# Substitutions in a minibinder against RecU

A tyrosine on a loop of the target, next to a proline, draws side chains from several binder helices around it. The target is the Holliday junction resolvase RecU from Mesomycoplasma hyopneumoniae, and the binder is a helical protein of 69 residues. All structures and binding outcomes here come from computation, not from experiment.

Target sequence: MFFPIFSFFLPKSEKKLNMLYMNHKNRGMFLEKIINNTIEFYCENGIGIFHKKNLDISFKAVSKDLAVNDAFIFKKSTVDYYGIYKGIFVAFEAKSTNENVLNLKQIPEHQLSYLQKIREHFGCAFFIIFFKQLEKFYIVSIDKINLSWKSIPVAFLQKEGFEIPLTYPGIIDFIGYIDQMI

Starting binder: MLWRRWRRRRRGRGGRRLSDSTIEELLDLVDELTEGHSEDRRRRYREEIKEEPDAEMIQEFIEILKEMQ

Here is the predicted structure of the unmutated complex.
Amino acid sequence: MFFPIFSFFLPKSEKKLNMLYMNHKNRGMFLEKIINNTIEFYCENGIGIFHKKNLDISFKAVSKDLAVNDAFIFKKSTVDYYGIYKGIFVAFEAKSTNENVLNLKQIPEHQLSYLQKIREHFGCAFFIIFFKQLEKFYIVSIDKINLSWKSIPVAFLQKEGFEIPLTYPGIIDFIGYIDQMI
Amino acid sequence: MLWRRWRRRRRGRGGRRLSDSTIEELLDLVDELTEGHSEDRRRRYREEIKEEPDAEMIQEFIEILKEMQ
Repeated sequence: MFFPIFSFFLPKSEKKLNMLYMNHKNRGMFLEKIINNTIEFYCENGIGIFHKKNLDISFKAVSKDLAVNDAFIFKKSTVDYYGIYKGIFVAFEAKSTNENVLNLKQIPEHQLSYLQKIREHFGCAFFIIFFKQLEKFYIVSIDKINLSWKSIPVAFLQKEGFEIPLTYPGIIDFIGYIDQMI
Repeated sequence: MLWRRWRRRRRGRGGRRLSDSTIEELLDLVDELTEGHSEDRRRRYREEIKEEPDAEMIQEFIEILKEMQ
């Protein structure tokens, strides 16, 4: 049986070229890939329902509104996730960084405000952060951070958050940490 | 244990039986690619792969490990 869409092996030379091409354009895509694997696993096994929110707000609609206000800049580099787990609404942001801090000032204000509003309505709101140089994933509830801070260093996450290990065959099992937040 | 149902769906239909030597070569590659991971995690990778080897799942994991670096 031929299974062409799941042939992941490439010749070594072609794989090296693909790695070079993807290095600068898709650095944020790795965390998204792992989270998508993880939420697919949850949905298919009846653990919880999670979806990736598409942020492609139409520029036409924004342009009409901007005839009255400042321009909205809608960036697709940030991934919004939401779902329901044990009857609780869950919302989180996934961010990757090449540094040993997460820069909060580079996060769009509407994403921070959304997470705060979810918490105000007794939902669960958190960050998942991938530190590329450390090759480590962390989760932290927004209850542990002041969203007015400039940044969150990895040392803070090691104290007030939790590291999530990569689990075979390619997920980061974050659901157990949600249980601690609700 | 919960990943077992997800694993079955991703194996496809005609899963191949791997030889013991092929499994060990893939495990050695996983060990190399996970040199910075904790020893506990590296042991668990080896245990989970050997419990029910699946060439497509192992290859997918190897590609993830390479992209992680």

The tyrosine is target Y168. At the start, binder helices 3 and 4 lie against its loop, helix 1 covers target F41, and the end of helix 4 reaches target F30. Each variant adds one binder substitution to the best design so far and is compared with it.

## M68Y

Computed binding goes down sharply with M68Y. At the end of helix 4, the methionine packs against target F30, F130, E135 and F137. Tyrosine adds a hydrogen bond to E135 but loses F137, and the binder shifts. A rigid ring probably fits this aromatic cluster less well than a flexible chain. M68 stays.

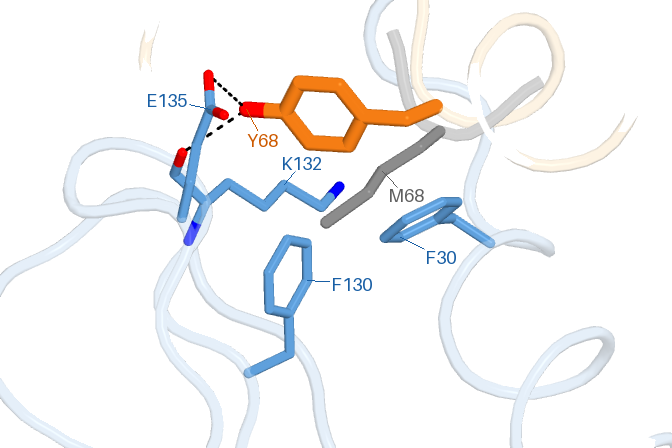
M68Y beside target F30, F130, K132 and E135, with the old side chain gray, the new one orange and target residues blue. Here and below, any dashes link polar atoms that lie close in one sampled model; a bond that most other predictions lack is treated as absent in the text.

## I49A

I49A, in helix 3, is predicted to be harmless. Alanine still touches target Y168, and as the pose adjusts, binder I58 also reaches that ring. Neighbors may make up for the lost bulk, but with no gain, I49 stays.

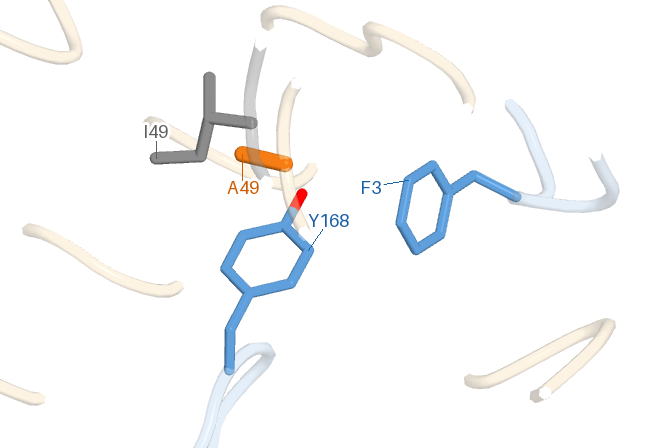
I49A with target F3 and Y168.

## E63H

E63H leaves computed binding about level. This helix 4 glutamate only grazes target F8, whereas histidine hydrogen bonds to target K33. A bond at the edge of the site may be worth little against competing water. The substitution is not kept.

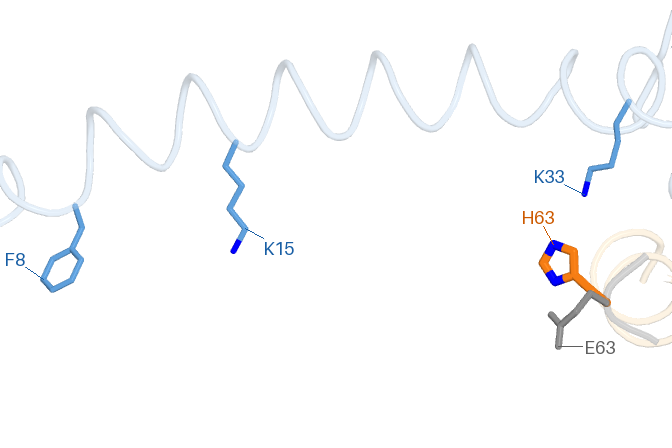
E63H with target F8, K15 and K33.

## I64A

By the score, I64A is neither superior nor inferior. The helix 4 isoleucine rests on target F30, I34, L166 and G170, and alanine gives up most of that packing. The binder resettles, making new contacts with target T167 and Y168 that perhaps compensate. I64 is retained.

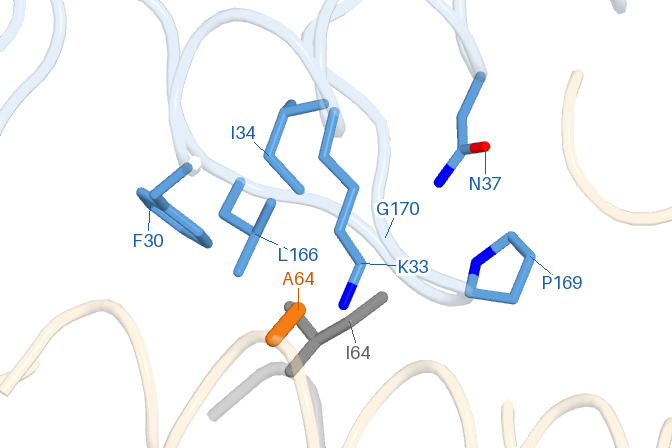
I64A among target F30, K33, I34, N37, L166, P169 and G170.

## R9Q

The helix 1 substitution R9Q is predicted to be harmless. Arginine only brushes target E44, and glutamine has no lasting target contact, so there seems to be little to lose. R9 remains.

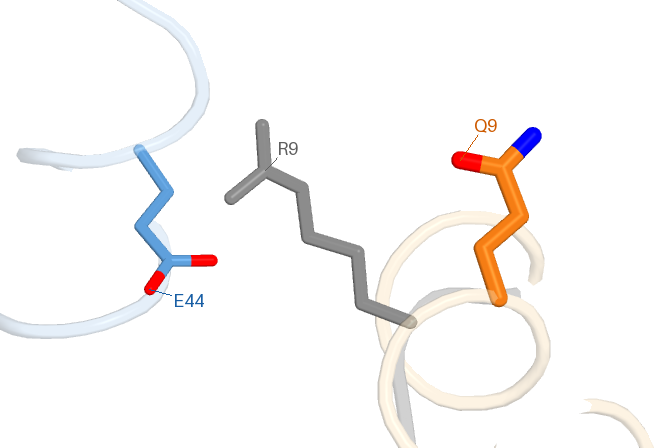
R9Q near target E44.

## R7W

Computed binding goes up with R7W. The helix 1 arginine has no stable partner on the target, while tryptophan packs against N37, P169 and G170. A broad ring suits proline and the backbone exposed at glycine, which likely explains the gain. The pose also moves, and binder R4 replaces W3 against target Y168. This variant becomes the best design so far.

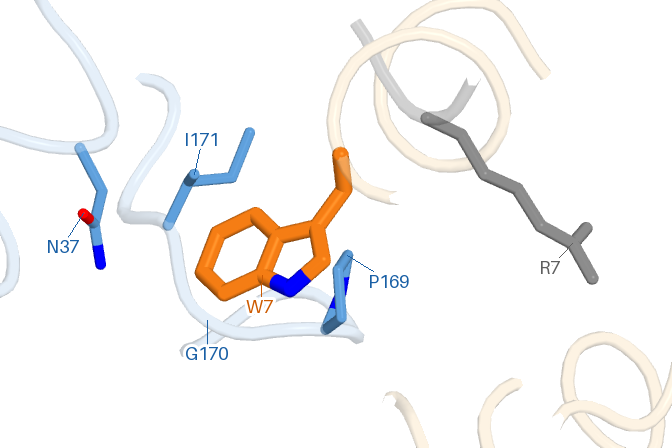
R7W with target N37, P169, G170 and I171.

## R41Q

R41Q, in helix 3, is superior by the score and is carried forward. Both arginine and glutamine pack on target P165, and elsewhere binder I64 loses touch with target L166. A shorter, neutral side chain may sit more easily beside proline, but the contacts do not explain the improvement.

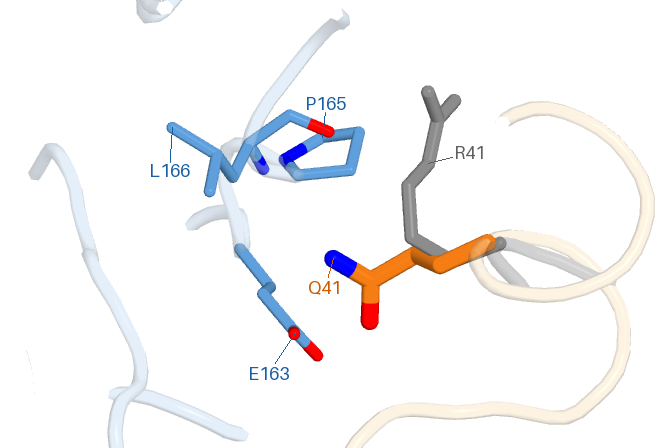
R41Q with target E163, P165 and L166.

## M68K

M68K is predicted to be very harmful. Lysine forms a salt bridge with target E135 and still touches F30, but gives up methionine's packing on F130, F137 and L166. The binder shifts, and helix 1 loses contacts too. As with tyrosine, a polar bond to E135 apparently cannot replace a close nonpolar fit. Methionine stays.

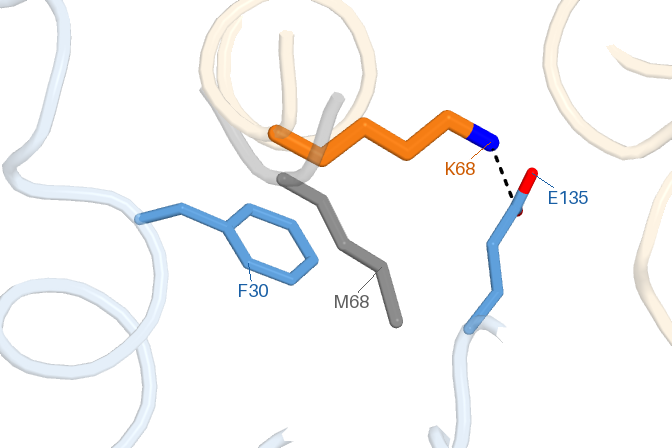
M68K with target F30 and E135.

## W3E

With W3E, computed binding goes down. The helix 1 tryptophan now lies against target F41, Y42, I171 and D173, whereas glutamate scarcely reaches F41. The pose changes, and binder W6 loses its hold on target E40 and E44. A carboxylate is probably a poor match for this largely hydrophobic patch, and it is dropped.

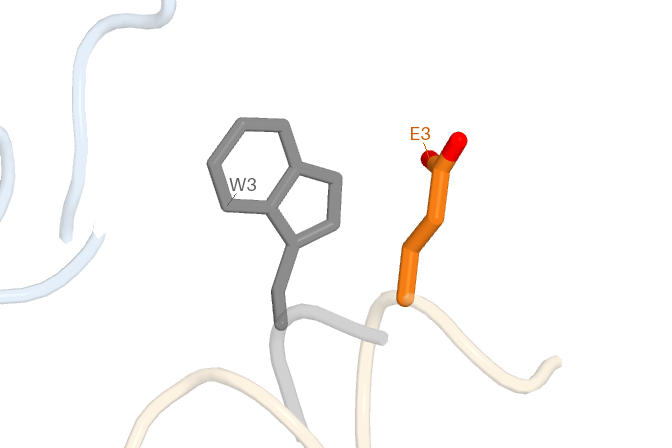
W3E, with no target residue close enough to draw.

## W3I

W3I is predicted to be helpful. Isoleucine keeps the packing on target F41 and I171 while letting go of Y42 and D173, and binder Y45 gains contact with target L166. This suggests that covering F41 and I171 matters more than reach, and that a compact hydrophobe does it more comfortably. The best design so far now carries W7, Q41 and I3.

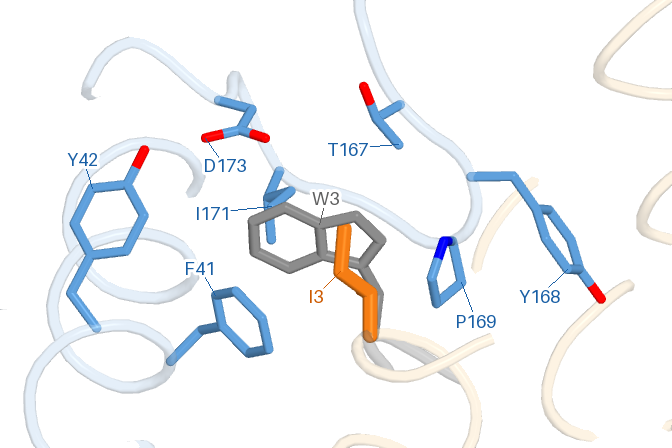
W3I with target F41, Y42, T167, Y168, P169, I171 and D173.

## Q69R

Computed binding hardly moves with Q69R. The binder's last residue makes a backbone hydrogen bond to target K132 as glutamine, and merely skims E135 as arginine. A chain end is often mobile, so neither contact may count for much. Q69 is retained.

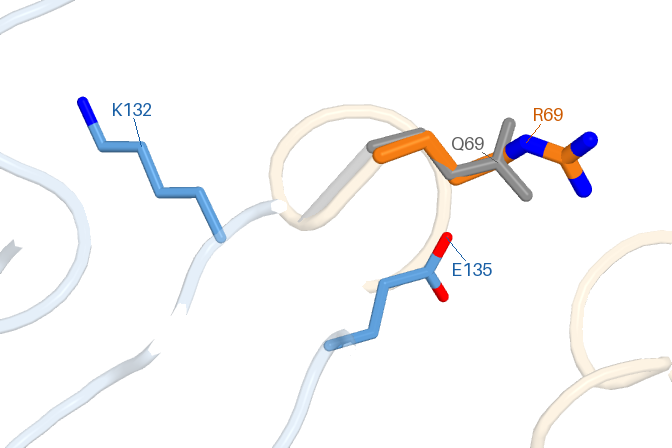
Q69R with target K132 and E135.

## S19P

S19P is about even by the score. Neither serine nor proline at this loop position holds a target contact. Binder H37 gains a hydrogen bond to target E135 with no evident benefit, and S19 stays.

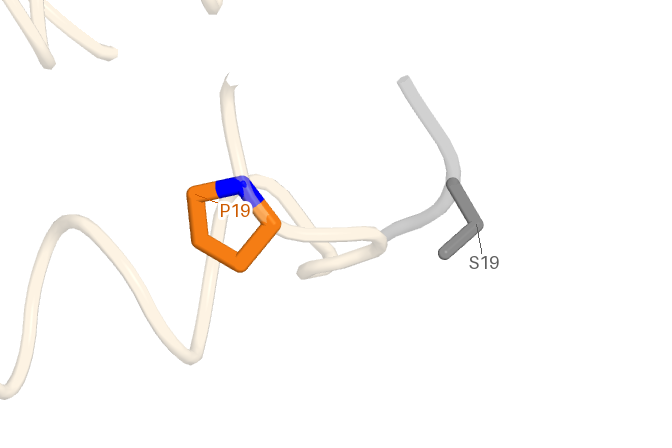
S19P, with no target residue near enough to show.

## L26A

The prediction for L26A is that it is harmless. This helix 2 position has no sustained target contact with either side chain, which probably explains the tolerance. The leucine is kept.

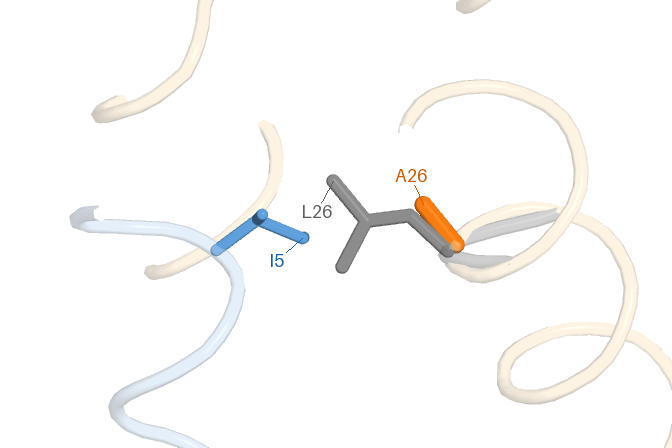
L26A with target I5.

## I3T

I3T is far inferior by the score. Isoleucine packs on target F41 and I171, but threonine just grazes F41. Binder Y45 also loses its packing and hydrogen bond at target L166, and new hydrogen bonds to Y168 do not rescue the variant. Threonine is branched like isoleucine but smaller and polar, so position 3 appears to need enough nonpolar surface. I3 stays.

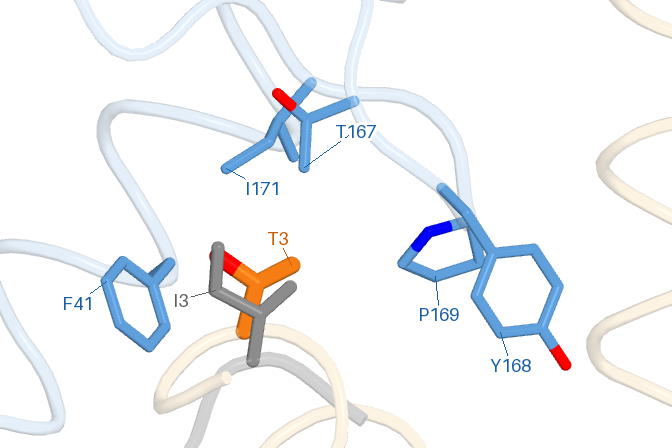
I3T with target F41, T167, Y168, P169 and I171.

## E67I

E67I, in helix 4, makes no real difference to computed binding. Glutamate packs on target F30 and forms a salt bridge with K33, while isoleucine keeps only the packing. The bridge seems dispensable, or else nonpolar contact offsets its loss. The substitution is not adopted.

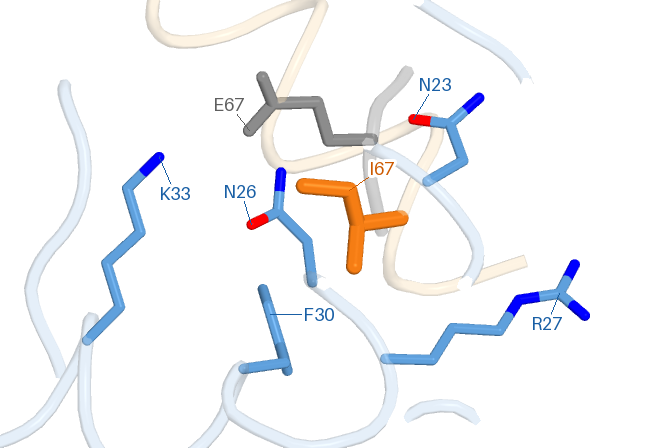
E67I with target N23, N26, R27, F30 and K33.

## F61I

Computed binding goes down steeply with F61I. Both side chains at this helix 4 position touch target L166, Y168 and P169, but the pose shifts, and binder Q41, Y45 and E67 all lose contacts. The flat ring may seat the binder on the loop in a way that branched isoleucine cannot. F61 is kept.

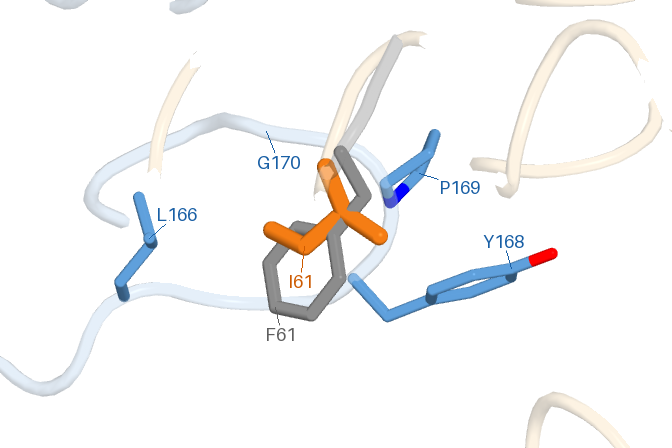
F61I with target L166, Y168, P169 and G170.

## The resulting design

The best design overall combines R7W, R41Q and W3I. It is far superior to the start by the score, and its interface is predicted with confidence.

Final binder: MLIRRWWRRRRGRGGRRLSDSTIEELLDLVDELTEGHSEDQRRRYREEIKEEPDAEMIQEFIEILKEMQ

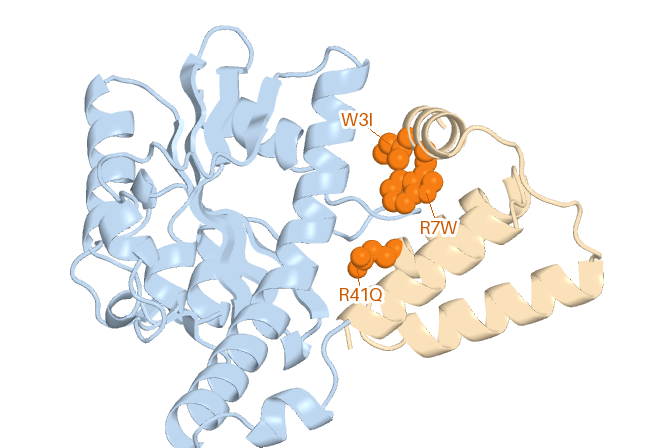
The final complex, with the target pale blue, the binder pale orange and the changed side chains as orange spheres.

## What this target wants

The predictions favor well-fitted nonpolar side chains on three patches. On the target's L166 to G170 loop, they favor phenylalanine at binder position 61 and tryptophan at 7, with Y45 and M57 adding packing, though these two were not varied. Nearby, glutamine is preferred to arginine at 41, for unclear reasons. Against target F41 and I171, position 3 does best with isoleucine, ahead of tryptophan. Among target F30, F130 and F137, position 68 does best with flexible, uncharged methionine.

The predictions argue against glutamate or threonine at 3, isoleucine at 61, and trading the packing at 68 for a polar bond to target E135. Positions 49 and 64 each tolerate alanine, and the substitutions tried at 9, 19, 26, 63, 67 and 69 leave computed binding essentially unchanged.